# Design review: an antibody Fv against a DUF2141 domain-containing protein

The target is a DUF2141 domain-containing protein from Xanthomonadaceae.

Target sequence: MHRFARRAFLLSSLLATTTVGAQAAELTVVLHDVRAQAGLIKIALVDSQEGWEGKAAPVQATGAPPSGGQATFVFEDLKPGAYAVLVTHDENGNGKLDSNMIGMPIEAYGFSNNPRVMRKPTWDEARIEVGADDAAIDITLR

Starting Fv, numbered sequentially along each chain: VH: QVQLVQSGAEVKKPGASVKVSCKAFGYTRKPAYIHWVRQAPGQGLEWVGWILPENGYTNYAQKFQGRVTMTRDTSISTAYMELSRLRSDDTAVYYCARQPPPNPNKEIWGQGTMVTVSS VL: DIQMTQSPSSVSASVGDRVTIACRASESVDYYLNWYQQRPGKAPQLLIYAASRLNSGVPSRFSGSGSGTDFTLTINSLQPEDFATYYCQQSDGMQATFGGGTKLEIK

Here is the predicted structure of the unmutated complex.
């Protein structure tokens, strides 16, 4: 009884303190040239060079099956700042992403800014700026 | 603020089917999966599958392939899970959960539906 | 399907203790791993997503770490309200397989 009353009070406090104003932006990512309708599209959003290099956890990451030649992902609650997006499509459905000897995916892939390099882009090449307003980017898979 | 409300408890005999509903209130246009997860009394959580209501695509856990069907009616914001050829070990609470990828922190759960399978 | 193995299946601990729960995936899930807390009679609640990110409103005494196949949930300075069952879950969008659960009992 006492614990439930304290929890109810705390829940009421949280509702009363509904945060004002600092609404995070949404980032809409539209993937183009989804060439296969099998397997899993994996997408990760990182907010640092360490995240880009796989030395820190991504801000958000998920997978989805393909549903046509395009796919759309909406990242919610983003604070203003620098971000980068990495996309891979495991087209054979083996549950893993194969890479060549220099760390580039063998399956279809894409990065924010669509950098034209023959290697994994650097953080600076892939990064985008998300401000206070909602934003949208297009990524073409290769 | 999305909320999920599930249909009421059901008692079924072995060999029957059950269809559980999950209605979303506080609609949002963002795509989201409706997952179905069950929990037998005193046991852990077991993923059954998901449906993407936007296009009706489904994915089922291998254990349930051939016995489960997930559908939706977008006009009333409702997802359904039907489990056929029920056995006593299908007795469980069945939850629906809405998960909008890539935002797992926006996940919400229904209250659960007890399905009891007994002679 | 990917198999998720949790250990231990149960643990008894005192208030103030540090508790660590392990989760192992049968295949790499990169960072696609969630932790849930479930209190008796309630639906599960998301604690941690993307292996290490705390959900809104989750106390900072909870933390997650790991990537690939091996993950841990740590509770520092255990509190009485932390008695519950904890589940890991792989969440790669195609599957949402749960671990077997770890029941945490407060002594």
């Amino acid at each position: 009884m006492h614990r439930f009353a304290r929890r109810a009070f705390l829940l009421s406090s949280l509702l009363a303190t509904t945060t004002v104003g600092a609404q995070a932006a949404e980032l809409t990512v539209v993937l183009h040239d989804v060439r296969a309708q099998a397997g899993l599209i994996k997408i990760a959003l990182v907010d640092s060079q360490e995240g880009w290099e796989g030395k820190a956890a991504p801000v958000q990451a998920t997978g989805a099956p393909p549903s046509g030649g395009q796919a759309t992902f909406v990242f919610e609650d983003l604070k203003p700042g620098a971000y980068a997006v990495l996309v891979t499509h495991d087209e054979n459905g083996n549950g893993k992403l194969d890479s060549n000897m220099i760390g580039m995916p063998i399956e279809a892939y894409g990065f924010s800014n669509n950098p034209r390099v023959m290697r994994k882009p650097t953080w600076d090449e892939a990064r985008i700026e998300v401000g206070a307003d909602d934003a949208a980017i297009d990524i073409t898979l290769r | 603020q999305v909320q999920l409300v599930q249909s009421g408890a059901e008692v079924k005999k072995p060999g029957a089917s059950v269809k559980v509903s999950c209605k979303a209130f506080g609609y949002t246009r963002k795509p989201a999966y409706i997952h179905w997860v069950r929990q037998a009394p005193g046991q852990g959580l077991e993923w059954v599958g998901w449906i993407l209501p936007e296009n009706g695509y489904t994915n089922y856990a291998q254990k349930f392939q051939g016995r489960v069907t997930m559908t939706r009616d977008t006009s009333i914001s409702t997802a359904y899970m039907e489990l056929s050829r029920l056995r006593s070990d299908d007795t469980a609470v069945y939850y629906c959960a809405r998960q909008p990828p890539p935002n797992p922190n926006k996940e919400i759960w229904g209250q659960g539906t007890m399905v009891t399978v007994s002679s | 399907d990917i198999q998720m193995t949790q250990s231990p299946s149960s643990v008894s601990a005192s208030v103030g203790d540090r508790v660590t729960i392990a989760c192992r995936a049968s295949e790499s899930v990169d960072y696609y791993l969630n932790w849930y807390q479930q209190r008796p009679g309630k639906a599960p609640q998301l604690l941690i997503y993307a292996a290490s990110r705390l959900n809104s409103g989750v106390p900072s005494r909870f933390s997650g770490s790991g990537s690939g196949t091996d993950f841990t949930l740590t509770i520092n300075s255990l509190q009485p309200e932390d008695f519950a069952t904890y589940y890991c879950q792989q969440s790669d969008g195609m599957q949402a397989t749960f671990g077997g659960g770890t029941k945490l009992e407060i002594k």

Every structure and binding outcome here is predicted by computation, and none is measured.

## Trial 1

The replacement is heavy-chain tyrosine 57 to glutamine, in CDR-H2, where the tyrosine only grazes target Pro66 and Ser67. Predicted affinity rises relative to the starting design, and Gln57 is carried forward. It rests against target Pro65, which suggests that a slimmer, flexible side chain fits this loop better than a ring.

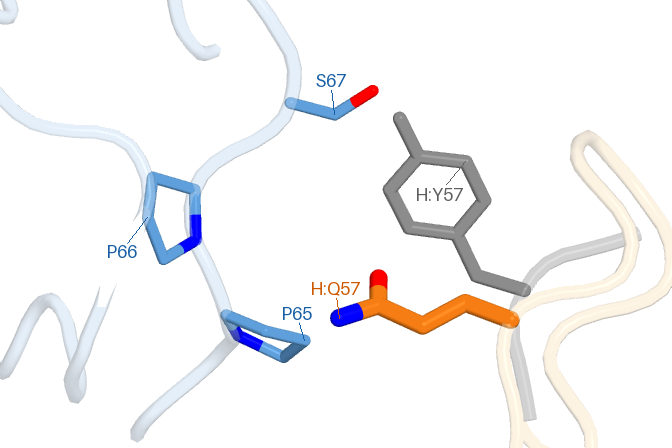
Heavy-chain tyrosine 57 (gray) to glutamine (orange), with target Pro65, Pro66 and Ser67 in blue. These views use one predicted model apiece and draw its polar contacts as dashes; the text goes by what most predictions agree on, which may be fewer bonds.

## Trial 2

Heavy-chain proline 101 to leucine, in CDR-H3, comes with light-chain serine 91 to tyrosine, in CDR-L3. The proline lies against target Thr62, while the serine has no lasting contact. Carrying both, the binder is predicted to bind better than the best design so far, and both are kept.

Leu101 skims target Thr62, Gly63 and Ala64, Tyr91 brushes target Ala61, and heavy-chain Leu52 now meets target Pro65. The larger side chains may fill out the interface, but neither can be credited alone.

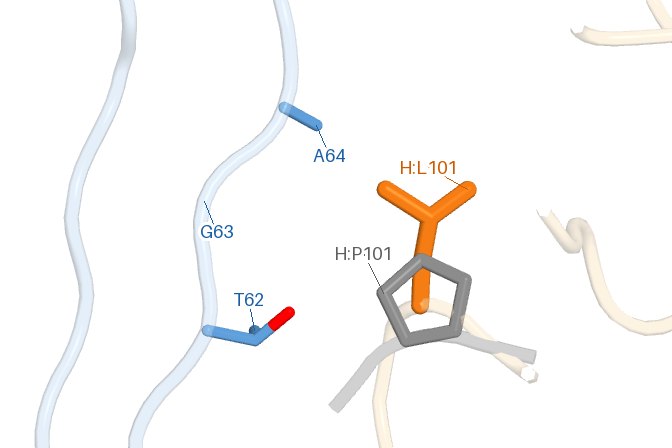
Heavy-chain proline 101 to leucine, with target Thr62, Gly63 and Ala64.

## Trial 3

Light-chain arginine 53 changes to serine in CDR-L2. On the target, the arginine forms a salt bridge with Asp47, hydrogen-bonds to the backbone of Ala57 and Pro58, and leans on Val59. The variant is dropped, as it is predicted to bind far worse.

Ser53 makes only a hydrogen bond to the target's Val59 backbone, and is probably too short to replace the arginine's network. New contacts from heavy-chain Tyr33 and light-chain Tyr91 do not compensate.

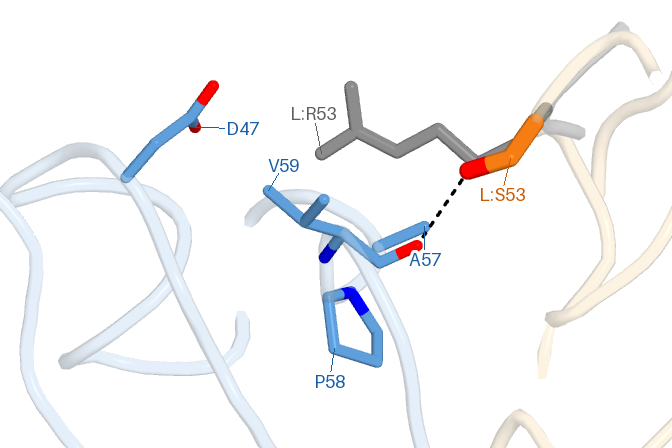
Light-chain arginine 53 to serine, with target Asp47, Ala57, Pro58 and Val59.

## Trial 4

This trial pairs heavy-chain tyrosine 33 to leucine, in CDR-H1, with light-chain arginine 53 to lysine. The tyrosine hydrogen-bonds to the target's Gly63 backbone, and the arginine holds target Asp47 and Ala57 through Val59. The modelled variant engages the target less strongly than the best design so far and is set aside.

Leu33 only grazes target Gly63, and Lys53 lies against target Ala57 without the salt bridge. Heavy-chain Asn103 also loses its bonds to the target backbone, although new bonds reach target Thr62 and Lys42. Charge alone seems not to reproduce arginine's contacts, but either replacement could cause the loss.

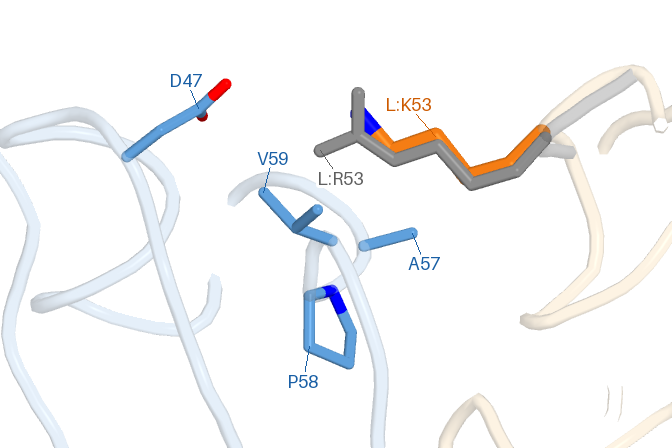
Light-chain arginine 53 to lysine, with target Asp47, Ala57, Pro58 and Val59.

## Trial 5

Light-chain arginine 53 to tryptophan puts a large ring in place of the partner of target Asp47 and Ala57 through Val59. This leaves a far weaker predicted binder, so Arg53 stays. The complex cannot be modelled reliably, leaving no contacts to interpret. Like serine and lysine, tryptophan lacks the guanidinium group that probably lets arginine engage acid and backbone together.

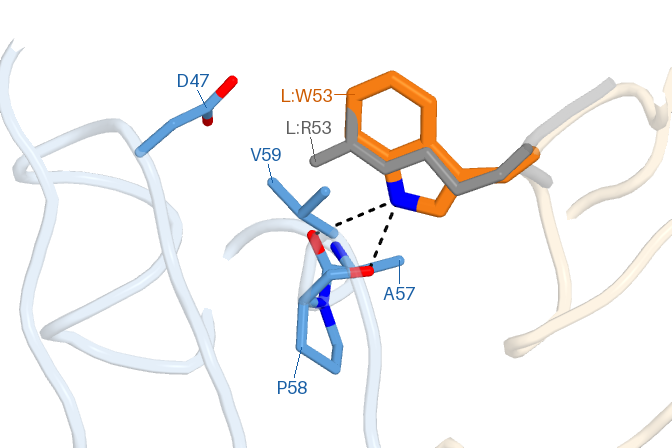
Light-chain arginine 53 to tryptophan, with target Asp47, Ala57, Pro58 and Val59.

## Trial 6

Heavy-chain tyrosine 33 to valine changes the residue bonded to the target's Gly63 backbone. It makes predicted binding far weaker and is not kept. Val33 has no stable contact, presumably because it is too short. Light-chain Arg53 also loses its salt bridge to target Asp47, so the effect may spread across the interface.

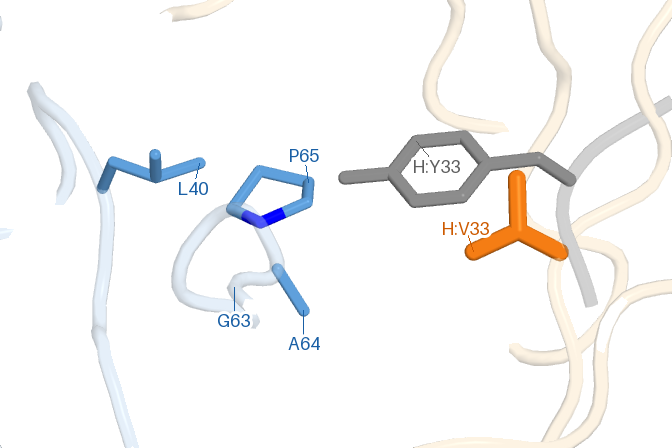
Heavy-chain tyrosine 33 to valine, with target Leu40, Gly63, Ala64 and Pro65.

## Trial 7

Heavy-chain tyrosine 33 to isoleucine again alters the partner of target Gly63. Predicted affinity falls relative to the best design so far, and Tyr33 stays.

Ile33 reaches target Pro65, but heavy-chain Gln57 loses that proline and heavy-chain Lys30 loses target Glu26 and Glu76. Contacts gained at target Gln60, Ala61 and Ser67 do not offset this. Isoleucine's extra reach may explain why it costs less than valine, but none of the aliphatic side chains tried can supply tyrosine's hydrogen bond.

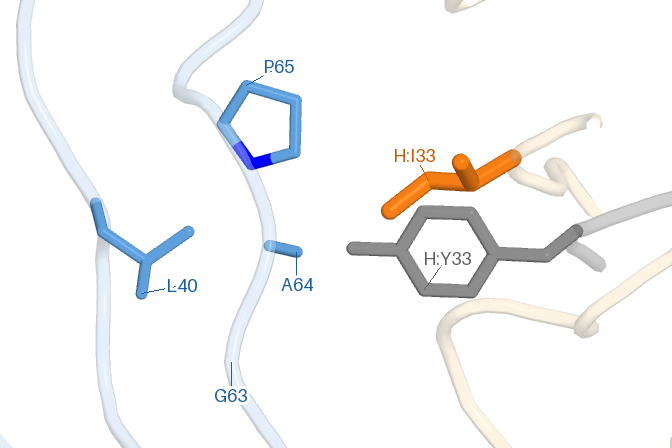
Heavy-chain tyrosine 33 to isoleucine, with target Leu40, Gly63, Ala64 and Pro65.

## Trial 8

Light-chain tyrosine 49 to glutamine affects a framework residue in light contact with target Val59 and Gln60. Carrying it, the binder is expected to bind much like the best design so far, which is retained. Gln49 hydrogen-bonds to the target's Val59 backbone, while heavy-chain Asn103 lets go of target Val74 and Glu76. The gains and losses may cancel.

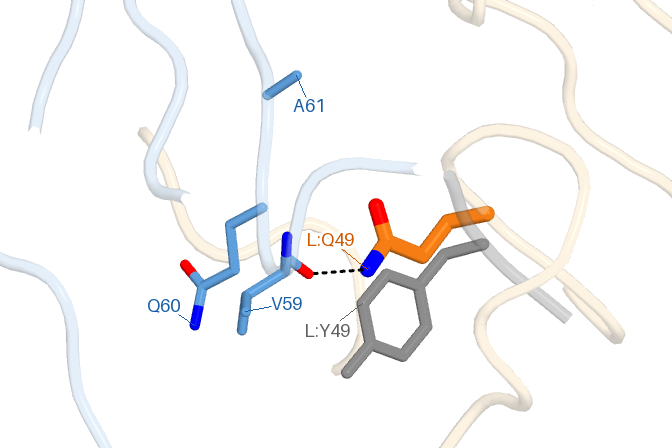
Light-chain tyrosine 49 to glutamine, with target Val59, Gln60 and Ala61.

## Trial 9

Light-chain tyrosine 31 changes to arginine in CDR-L1. The tyrosine covers target Ala56, Ala57 and Pro58 and hydrogen-bonds to the backbone of target Gly54 and Ala56. The variant is dropped, with far worse computed binding. No dependable binding arrangement emerges. This loop's small, nonpolar side chains probably suit a flat ring better than a flexible, charged group.

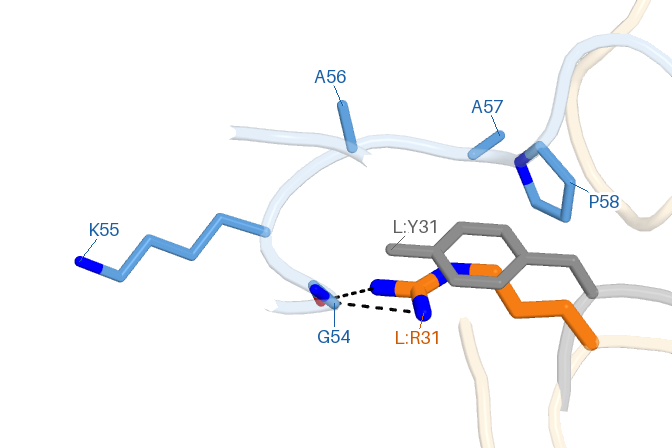
Light-chain tyrosine 31 to arginine, with the target loop from Gly54 to Pro58.

## Trial 10

Heavy-chain lysine 30 to arginine, in CDR-H1, accompanies light-chain tyrosine 49 to aspartate. The lysine forms salt bridges with target Glu26 and Glu76, and the tyrosine brushes target Val59 and Gln60. The variant is predicted to engage the target far less strongly than the best design so far, and neither replacement is kept.

Its placement on the target is too uncertain to show contacts. An added acid might disturb the pairing of light-chain Arg53 with target Asp47, though this trial cannot separate the two replacements.

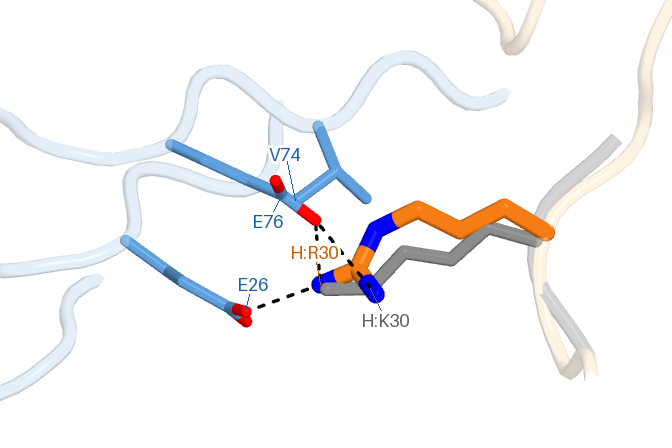
Heavy-chain lysine 30 to arginine, with target Glu26, Val74 and Glu76.

## Trial 11

Heavy-chain leucine 101 to asparagine makes a polar residue of one that skims target Thr62, Gly63 and Ala64. This leaves a weaker predicted binder, so Leu101 stays. Asn101 hydrogen-bonds to target Thr62 and touches target Phe73, while heavy-chain Leu52 loses target Pro65. The new bond may not repay the cost of taking an amide out of water.

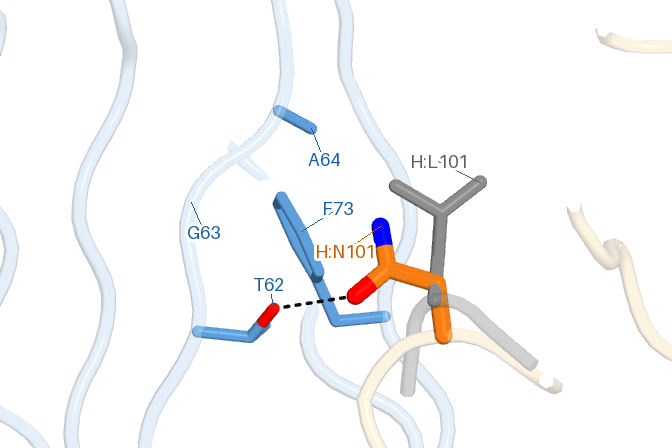
Heavy-chain leucine 101 to asparagine, with target Thr62, Gly63, Ala64 and Phe73.

## Trial 12

Heavy-chain proline 104 to valine changes a CDR-H3 residue with no lasting target contact. It makes predicted binding far stronger and is carried forward. The Val104 backbone hydrogen-bonds to target Gln60. Proline restricts a loop's shape and lacks an amide hydrogen, so the gain may owe more to the freed backbone than to valine's side chain.

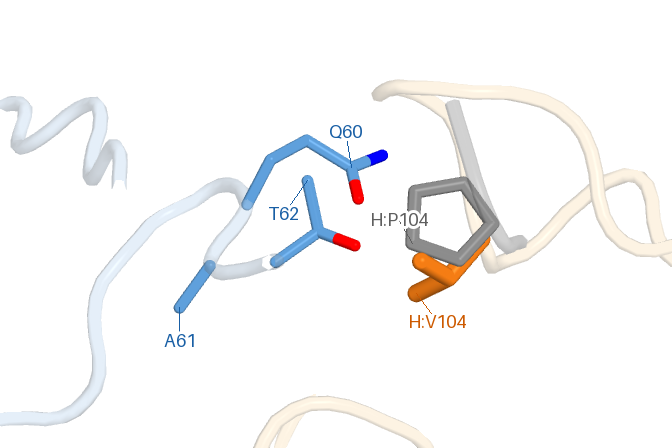
Heavy-chain proline 104 to valine, with target Gln60, Ala61 and Thr62.

## Trial 13

Heavy-chain proline 102 to asparagine changes a CDR-H3 residue seated against target Phe73, Val74 and Phe75. Predicted affinity falls sharply relative to the best design so far, and Pro102 stays. Asn102 still touches target Phe73 and Val74 and bonds to the latter's backbone, but loses Phe75. This hydrophobic strand probably favors proline's rigid, nonpolar ring over an added hydrogen bond.

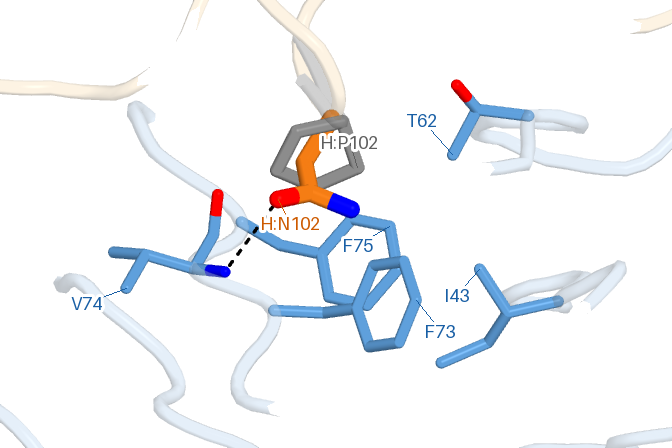
Heavy-chain proline 102 to asparagine, with target Phe73, Val74 and Phe75.

## Trial 14

Heavy-chain lysine 30 to arginine now comes with light-chain tyrosine 49 to serine. Here the lysine pairs with target Glu76, and the tyrosine grazes target Val59 and Gln60. Carrying both, the binder is predicted to bind about as well as the best design so far, and neither is adopted.

Arg30 bridges target Glu26 and Glu76 and touches target Val74, while Ser49 has no stable contact. Since arginine is tolerated here, aspartate is the likelier cause of the loss in trial 10.

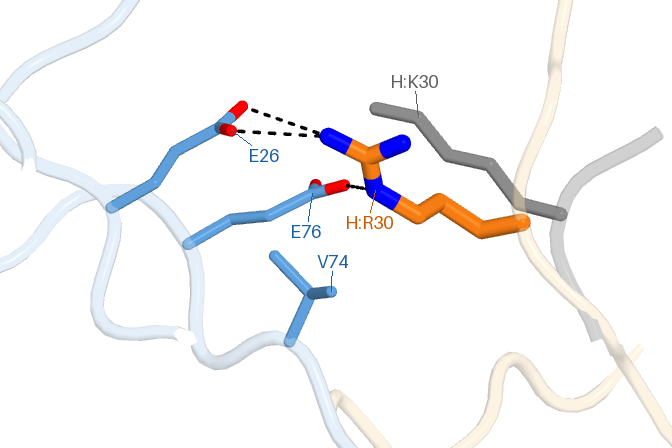
Heavy-chain lysine 30 to arginine, with target Glu26, Val74 and Glu76.

## The final design

The best design overall comes from trial 12 and is predicted to bind far better than the start. It carries heavy-chain tyrosine 57 to glutamine, proline 101 to leucine and proline 104 to valine, plus light-chain serine 91 to tyrosine.

Final sequence: VH: QVQLVQSGAEVKKPGASVKVSCKAFGYTRKPAYIHWVRQAPGQGLEWVGWILPENGQTNYAQKFQGRVTMTRDTSISTAYMELSRLRSDDTAVYYCARQPLPNVNKEIWGQGTMVTVSS VL: DIQMTQSPSSVSASVGDRVTIACRASESVDYYLNWYQQRPGKAPQLLIYAASRLNSGVPSRFSGSGSGTDFTLTINSLQPEDFATYYCQQYDGMQATFGGGTKLEIK

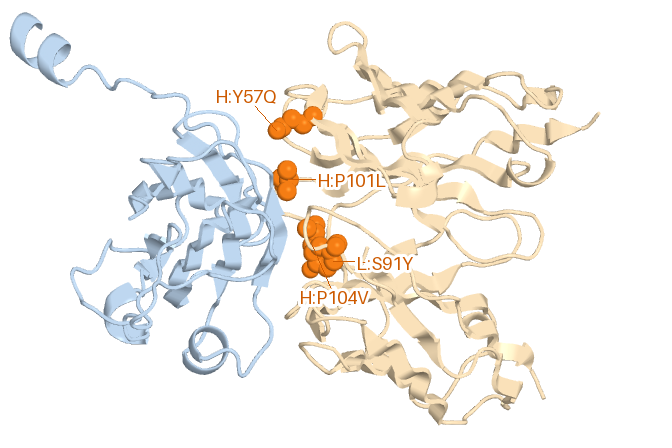
The final complex, with the target pale blue, the binder pale orange and side chains that differ from the start as orange spheres.

## What this target wants from a binder

On the light chain, the predictions favor tyrosine at 31, covering the target's Gly54 to Pro58 loop, and arginine at 53, linking target Asp47 to the nearby backbone. On the heavy chain, they favor a hydrogen-bonding tyrosine at 33 for target Gly63, leucine over asparagine at 101, and proline at 102 against target Phe73 through Phe75. Heavy-chain position 104 does better with valine than proline, apparently because its backbone can then bond to target Gln60.

Around these, heavy-chain Trp50, Leu52 and Gln57 cluster on target Pro65. Heavy-chain Asn103 bonds to the backbone of target Val74 and Glu76, and heavy-chain Lys30 and Lys106 supply positive charge to the target's Glu76 and Asp77 patch.

The predictions argue against replacing light-chain Tyr31 or Arg53, against aliphatic residues at heavy-chain 33, and against asparagine at heavy-chain 101 or 102, even when it adds a hydrogen bond. Light-chain 49 appears to tolerate neutral polar residues, but an acid there is probably best avoided.